# Reading the interface between a minibinder and a bacterial tRNA methyltransferase

The surface this binder covered was a patch of short helical stretches and adjoining loops, where prolines, phenylalanines and leucines lay beside charged side chains. It belonged to a putative bacterial tRNA (cytidine(34)-2'-O)-methyltransferase, and the 64-residue minibinder met it with its second helix.

Target sequence: MNELLNILVVAPEIPPNTGNIIRLCSNSGCNLHLIKPIGFNFDNKSLKRARLDYDLNCNISIYDTYEEYVEKNNPINIYATSTSSNNMYNDINYNLGDTVVFGSESKGLSSEILTQIPSANILKIPMIPQNRSINLSNAVSIVVYEAWRQLEFIGSSKIKQNEYYN

Starting binder: PTEVEKYEMQIAATEEQIDRDKARLDEIEGDESYAGEIKDLRIMIMLYELWLESLEERLEKARQ

Computed backbone of the complex, before any changes:
Amino acid sequence: MNELLNILVVAPEIPPNTGNIIRLCSNSGCNLHLIKPIGFNFDNKSLKRARLDYDLNCNISIYDTYEEYVEKNNPINIYATSTSSNNMYNDINYNLGDTVVFGSESKGLSSEILTQIPSANILKIPMIPQNRSINLSNAVSIVVYEAWRQLEFIGSSKIKQNEYYN
Amino acid sequence: PTEVEKYEMQIAATEEQIDRDKARLDEIEGDESYAGEIKDLRIMIMLYELWLESLEERLEKARQ
Repeated sequence: MNELLNILVVAPEIPPNTGNIIRLCSNSGCNLHLIKPIGFNFDNKSLKRARLDYDLNCNISIYDTYEEYVEKNNPINIYATSTSSNNMYNDINYNLGDTVVFGSESKGLSSEILTQIPSANILKIPMIPQNRSINLSNAVSIVVYEAWRQLEFIGSSKIKQNEYYN
Repeated sequence: PTEVEKYEMQIAATEEQIDRDKARLDEIEGDESYAGEIKDLRIMIMLYELWLESLEERLEKARQ
């Protein structure tokens, strides 16, 4: 059931954030994609060992560049998050398999990547003014659950609503 | 603190976190009522061990 969203994290730096994102993707049916450089020694060798030694039920892929991800996956819709956008994360219509791109904890997304994404697809998660940036794993969770809400929590064990009145 | 001292402190803190997580895992491993926590601990231990390897490499370079 790994088809809700494709979550792409560029240059993650902090292991607990990556661990939380792995758990989120496993729980929500998202695929996880990581773009090097990774701030800890997490590569394809480490990932293969983790799958053999621990039943990791999240699809995780590692790429050298953002362009490699795009070439291999040919995504239809690509969104990104940025604190400087005027577009709200909940104002767009998410579709199954959409890509959402997140930047590193310390630097966010580079201008090289942001300029490749339509400005209408660069999204803001609202905050009280002048506060610190939202933690990376929290930002991913917020977007995933809004997308999942829009898609009526498809694939979850929700209670069916069967009300036909009026 | 020097760059070397910063890495030494980060390594010690990371080792302590791994020890705590492994101790908790030993306590609950094999108990189905904790299956979710067991899975989470194994992932976090793996990630912290990878972080520790990276810190040790950085420390070795800083000592050169």

At the start, the binder's M44, L47, Y48 and W51 gathered around the target's P15 and P16, while binder D40 formed a salt bridge with target R23. Each design made a single replacement in the second helix of the running best. Every structure here, and every gain, loss or tie, is a computational estimate rather than a measurement.

## 1. K39→L

Predicted binding of the target improved after K39→L. The lysine had only grazed target Y54, D55 and N57, whereas leucine settled against target R23 and L56. Binder R42 also gained a hydrogen bond to the backbone of target R51, contact with L52 and a salt bridge to D55. Leucine probably suited the nonpolar L56 and the hydrocarbon stem of R23, without bringing another positive charge near that arginine. This became the running best.

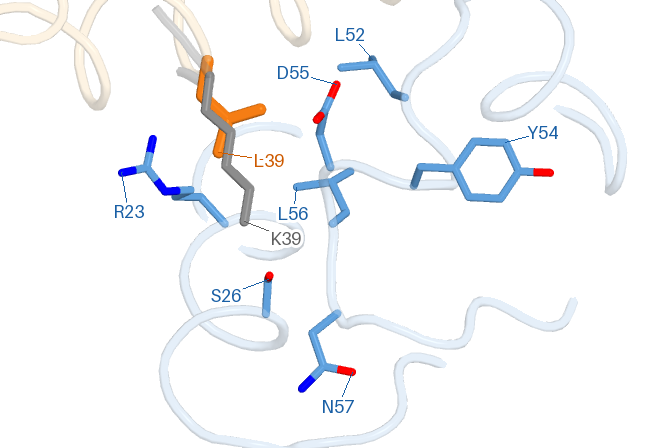
K39→L near target R23, D55 and L56, with the old side chain in gray, the new one in orange and the target's residues in blue. These views use one predicted model apiece and draw its polar contacts as dashes; a bond that most other predictions lack is treated as absent in the text.

## 2. L39→I

Probably, L39→I left the binder holding the target less tightly. Isoleucine touched target D55 in place of R23 and L56, and binder I43 lost target L56 too. Binder R42 gave up its hydrogen bond and sat near the like charge of target R51, although binder E29 gained a salt bridge there. Isoleucine branches closer to the backbone than leucine, so shape seems to have mattered. Leucine stayed.

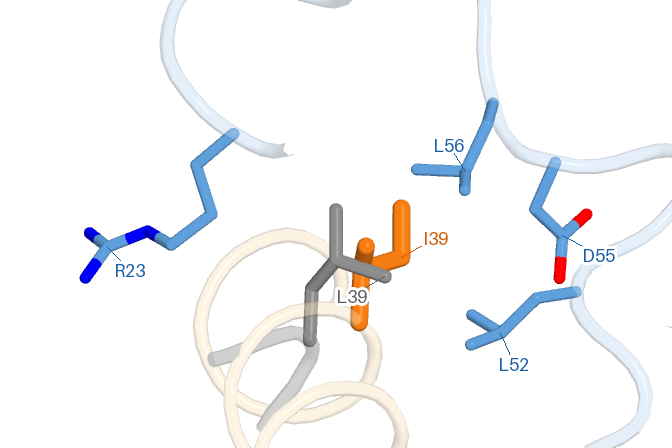
L39→I beside target R23, L52, D55 and L56.

## 3. L39→F

The computed call for L39→F was that binding went down. The ring kept target R23 and reached S26 and C58, but let go of L56. Binder I45 and M46 picked up target Y54, while binder R42 and I43 both lost target L52. The larger side chain may have shifted the helix away from a better fit, and it was not kept.

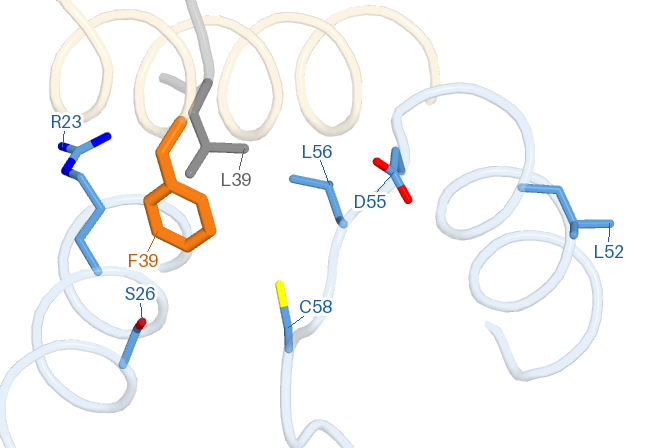
L39→F among target R23, S26, L56 and C58.

## 4. M46→A

Grafting M46→A onto the running best loosened its predicted grip. Methionine had stretched across the target's F42, S46, L47, A50 and L52, and alanine reached only L52. Binder L39 also lost target R23. A lone methyl group was presumably too small to cover this largely nonpolar patch, so methionine remained.

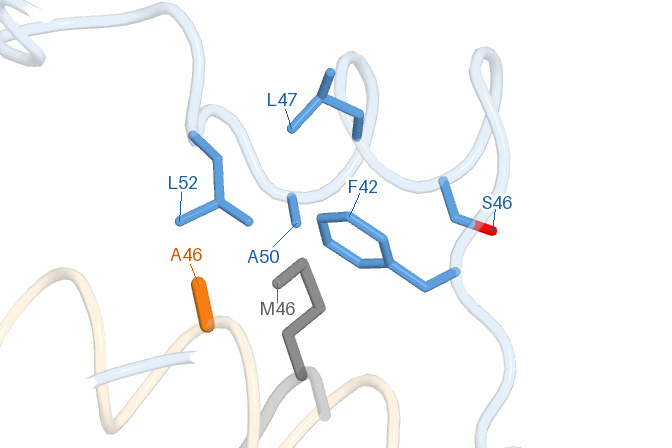
M46→A facing target F42, S46, L47, A50 and L52.

## 5. L50→I

Modelled binding deteriorated after L50→I. Leucine had rested against target N41 and F42, while isoleucine turned to P15 and F40. Its binder neighbour L47 lost target F40, and smaller changes ran along the helix. The new partners were nonpolar, but isoleucine may have gained them at its neighbour's expense. The running best kept leucine.

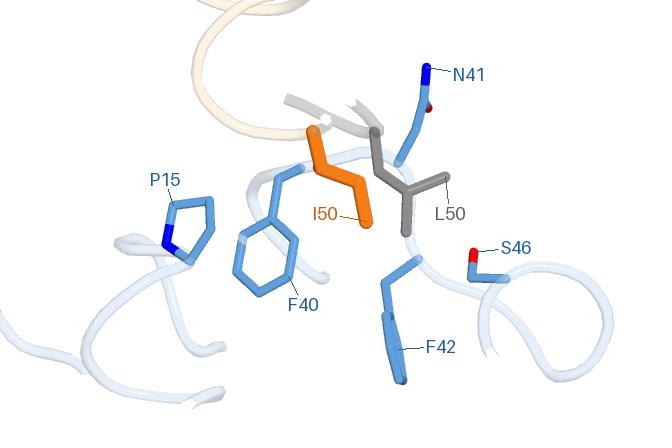
L50→I near target P15, F40, N41 and F42.

## 6. M46→I

M46→I probably left the binder gripping the target far less tightly. No reliable bound arrangement emerged, so there were no new contacts to compare with methionine's spread from target F42 to L52. Since even alanine had cost less, lost size alone seems an unlikely explanation. Branching right beside the backbone may have been hard to accommodate. The replacement was dropped.

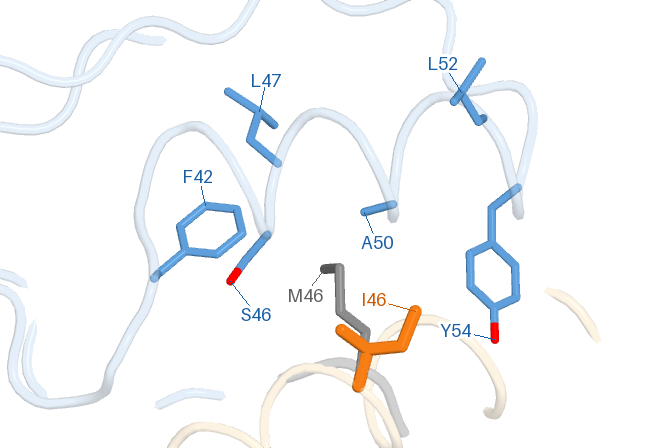
M46→I with target F42, S46, L47, A50 and L52.

## 7. M44→E

For M44→E, the prediction was that binding fell sharply. Methionine had lain against target P15 and P16, and with glutamate the complex could not be modelled with confidence. Proline rings offer a carboxylate nothing to pair with, so a likely cost was trading nonpolar contact for a charge that prefers water. Methionine was retained.

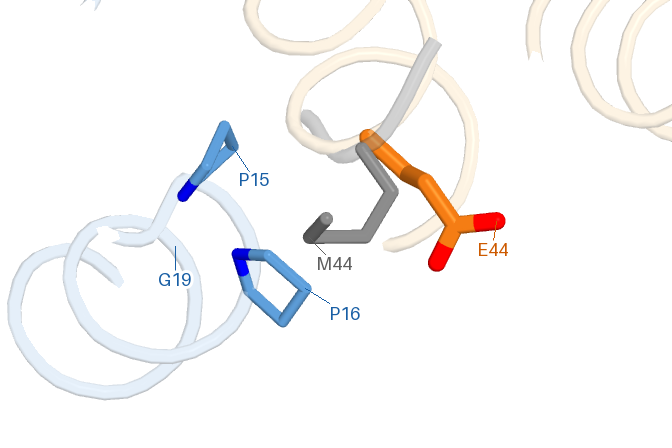
M44→E next to target P15, P16 and G19.

## 8. G36→D

Adding G36→D to the running best left its computed grip about the same. Glycine had made a backbone hydrogen bond to target R23, and aspartate kept it while adding a salt bridge to the same arginine. Exposed salt bridges often bring little, because both charges must shed water to form them, which could account for the tie. Glycine stayed.

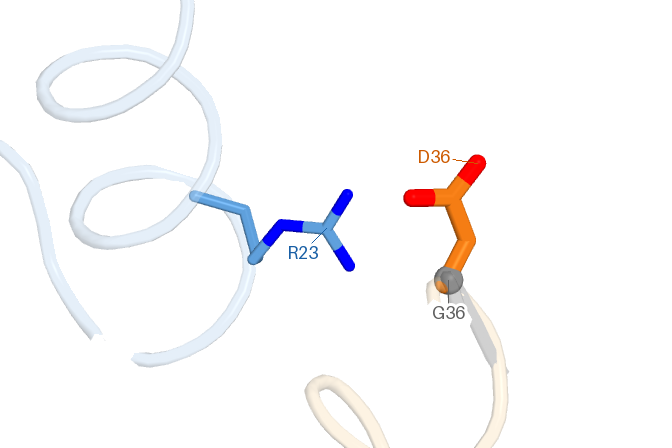
G36→D beside target R23.

## 9. L39→D

Predicted binding deteriorated severely after L39→D. Leucine's contacts with target R23 and L56 gave way to a complex too uncertain to interpret. Although that arginine might look like a partner for aspartate, target D55 was also close, and a short charged group is a poor substitute against L56. With lysine, isoleucine and phenylalanine also behind it, leucine appeared to offer the best mix of shape and nonpolar surface, and it remained.

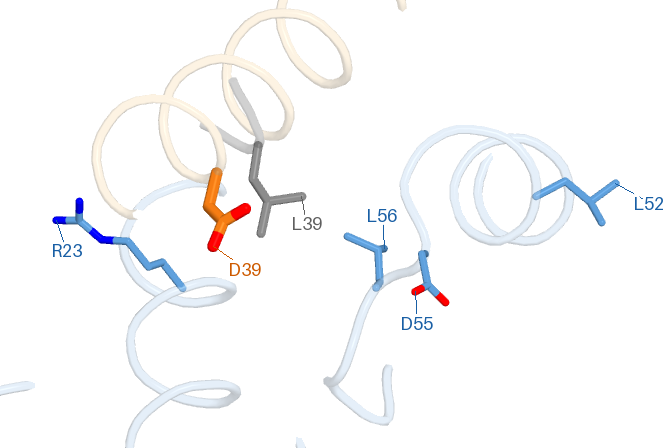
L39→D amid target R23, L52, D55 and L56.

## 10. I43→K

In all likelihood, I43→K left the binder attached much more weakly. Isoleucine had nestled among target R23, L52 and L56, and the lysine version found no dependable placement. The replacement would have put a positive charge between leucines and next to an arginine, plausibly paying for both burial and repulsion. It was not carried forward.

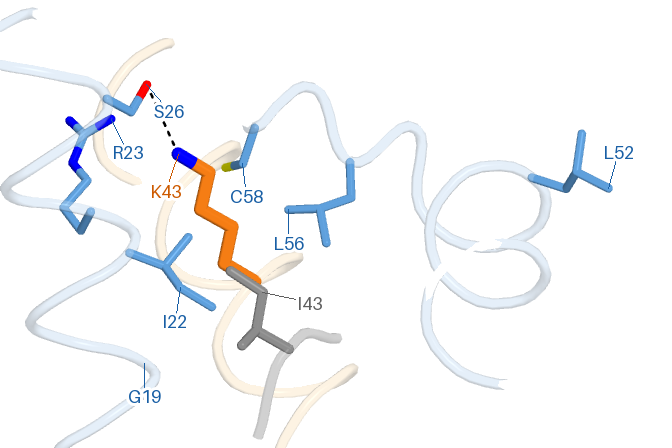
I43→K surrounded by target I22, R23, L52 and L56.

## 11. M44→A

The modelled verdict on M44→A was a steep drop in binding. Without methionine against target P15 and P16, the binder's position again became uncertain. Alanine carries no charge and is comfortable in helices, so charge was probably not the whole story with glutamate. Together, the two designs suggested a need for nonpolar bulk long enough to reach the prolines. Methionine stayed.

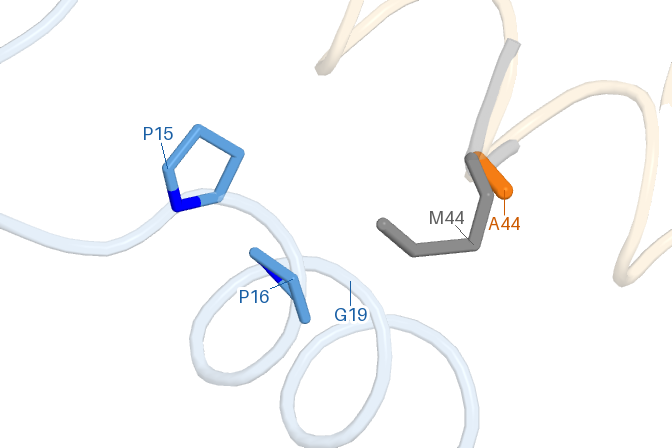
M44→A opposite target P15, P16 and G19.

## 12. L50→H

Putting L50→H into the running best greatly loosened its expected grip. Leucine had touched target N41 and F42, but histidine yielded no trustworthy complex. Its flat, polar ring may have lacked hydrogen-bond partners where leucine had fitted. Taken with the milder loss from isoleucine, this hinted that both shape and nonpolar character counted here. Leucine was kept.

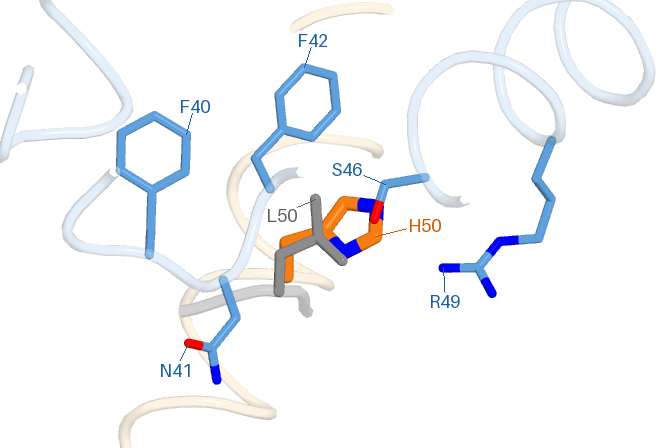
L50→H close to target F40, N41, F42 and S46.

## 13. R42→D

Computed binding was far poorer after R42→D. Arginine had hydrogen-bonded to the backbone of target R51, leaned on L52 and formed a salt bridge with D55. The aspartate design could not be placed with any certainty. Aspartate is much shorter, cannot donate that hydrogen bond when charged and would tend to repel D55, though this one design could not separate those costs. Arginine remained.

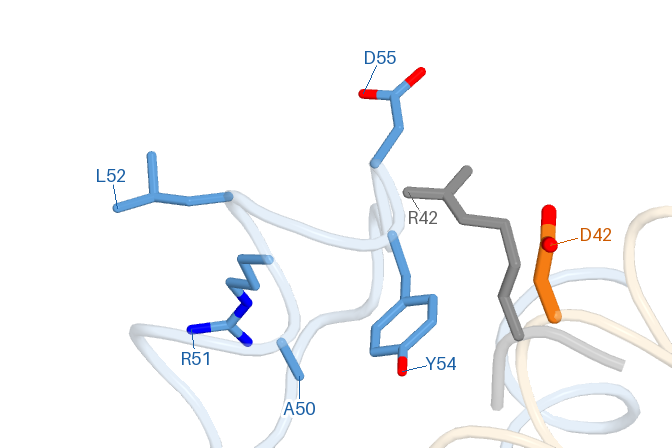
R42→D alongside target R51, L52 and D55.

## 14. L47→F

Probably, L47→F left the binder holding the target far more tightly. Leucine had contacted target P15, F40 and F42, and phenylalanine kept them while extending to T18, G19 and I22. Binder M44 also gained target G19, N20 and R23, though a few contacts elsewhere lapsed, including binder L39 with target R23. The ring seems to have filled a nonpolar hollow that leucine only partly occupied, with the target's glycine leaving room for it. This became the running best.

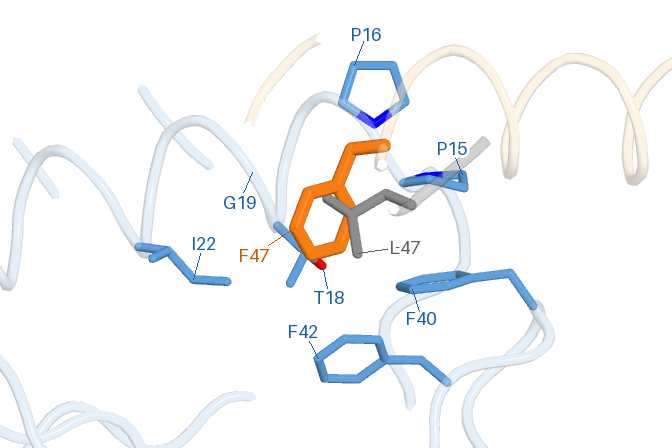
L47→F among target P15, T18, G19, I22, F40 and F42.

## 15. S54→V

The prediction for S54→V was that binding went up. Serine had scarcely brushed target G39, whereas valine sat against target F40, with no contact changes noted elsewhere. Swapping a small polar group for a nonpolar one likely covered more of that aromatic ring and extended the hydrophobic interface along the helix. Valine joined L39 and F47 in the running best.

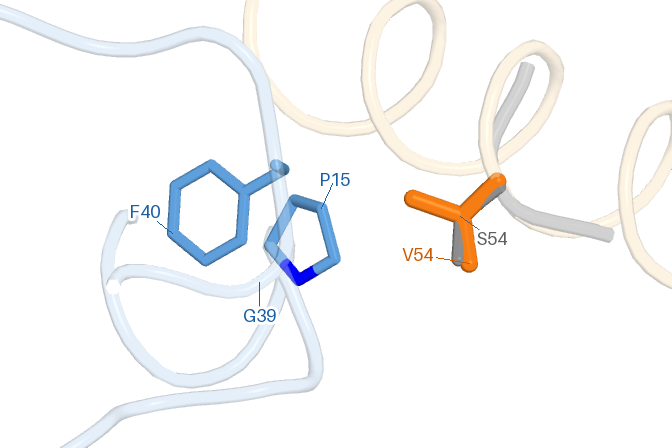
S54→V near target P15, G39 and F40.

## 16. Y48→E

Grafting Y48→E onto the running best loosened its predicted grip considerably. Tyrosine had lain against target P16, but glutamate made no lasting contact with the target. Farther along, binder R42 and I43 lost target L52, and binder L39 and R42 picked up target Y54. Aromatic rings pair well with proline, and losing that pairing may have let the helix shift. Tyrosine stayed.

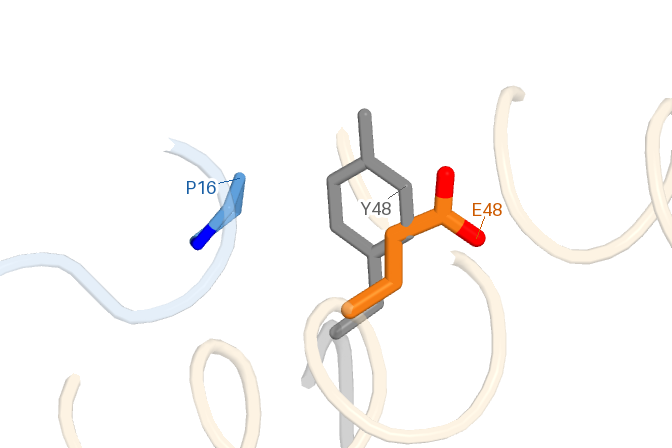
Y48→E beside target P16.

## 17. M46→F

Modelled binding remained comparable after M46→F. In the running best, methionine touched the target's F42, S46 and L47. Phenylalanine kept F42 and S46, lost L47 and added A50 and L52, apparently an even trade. Given the losses with alanine and isoleucine, this site seemed to accept large nonpolar side chains that do not branch next to the backbone. Methionine was retained.

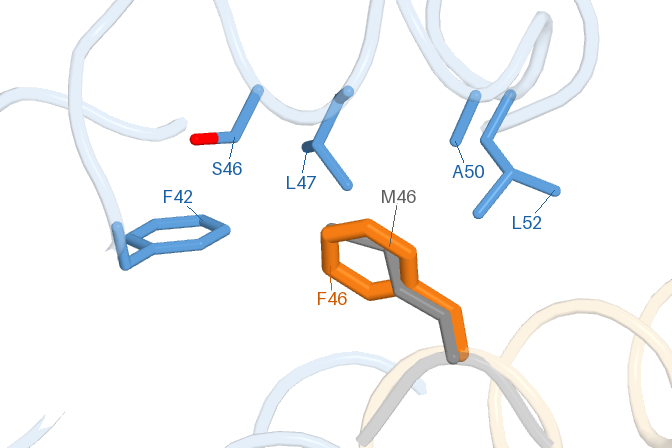
M46→F facing target F42, S46, L47, A50 and L52.

## 18. F47→E

F47→E most likely left the binder far weaker in its hold on the target. Phenylalanine had occupied the hollow lined by target P15, T18, G19, I22, F40 and F42, and glutamate gave no credible bound structure. Burying a charge there would be costly, consistent with phenylalanine leading leucine and glutamate trailing both. The replacement was discarded.

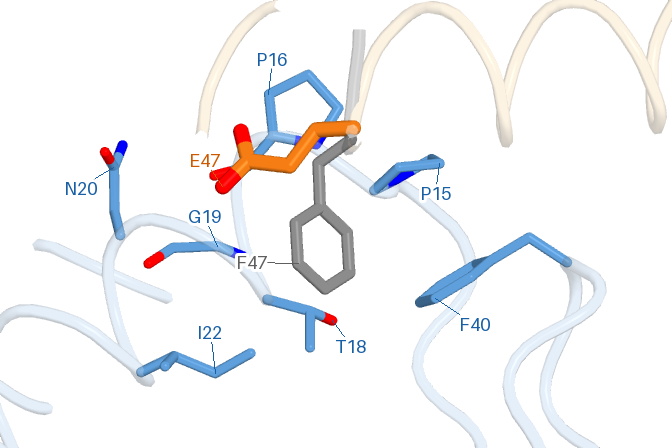
F47→E with target P15, T18, G19, I22 and F40.

## The final binder and the target's preferences

The best design overall was design 15, carrying K39→L, L47→F and S54→V. It had a confidently modelled interface and was predicted to bind far better than the starting binder.

Final binder: PTEVEKYEMQIAATEEQIDRDKARLDEIEGDESYAGEILDLRIMIMFYELWLEVLEERLEKARQ

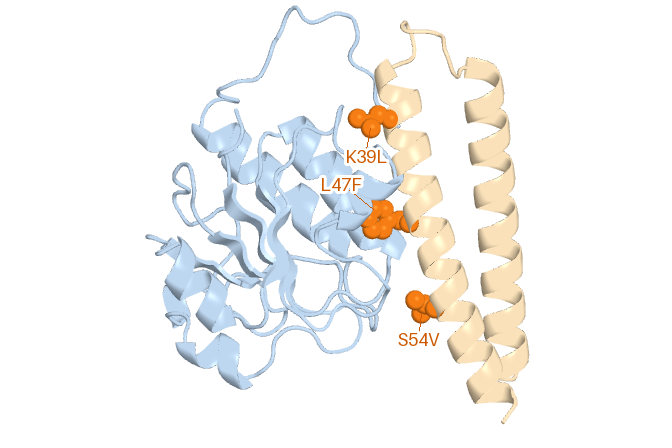
The whole final complex, with the target in pale blue, the binder in pale orange and the side chains that differ from the start as orange spheres.

The predictions favored a helix with a continuous nonpolar face, centred on phenylalanine at binder position 47 in the hollow between target P15, G19, I22, F40 and F42. Around the target's prolines, they favored the long methionine at binder position 44 and the aromatic tyrosine at 48. Near target F40, they preferred leucine at binder position 50 and valine at 54. Binder W51 also touched the prolines but was never replaced.

Toward target R23, L52 and L56, the predictions favored leucine at binder position 39, isoleucine over lysine at 43 and arginine over aspartate at 42. Binder position 46 accepted methionine or phenylalanine. Binder D40 kept its salt bridge to target R23, but another from position 36 brought no computed benefit.

They disfavored charged or polar groups in the nonpolar face, trimming either interface methionine to alanine, and isoleucine at binder positions 39, 46 or 50. Nonpolar character alone was not enough in these models, because each side chain also had to match the shape of its site.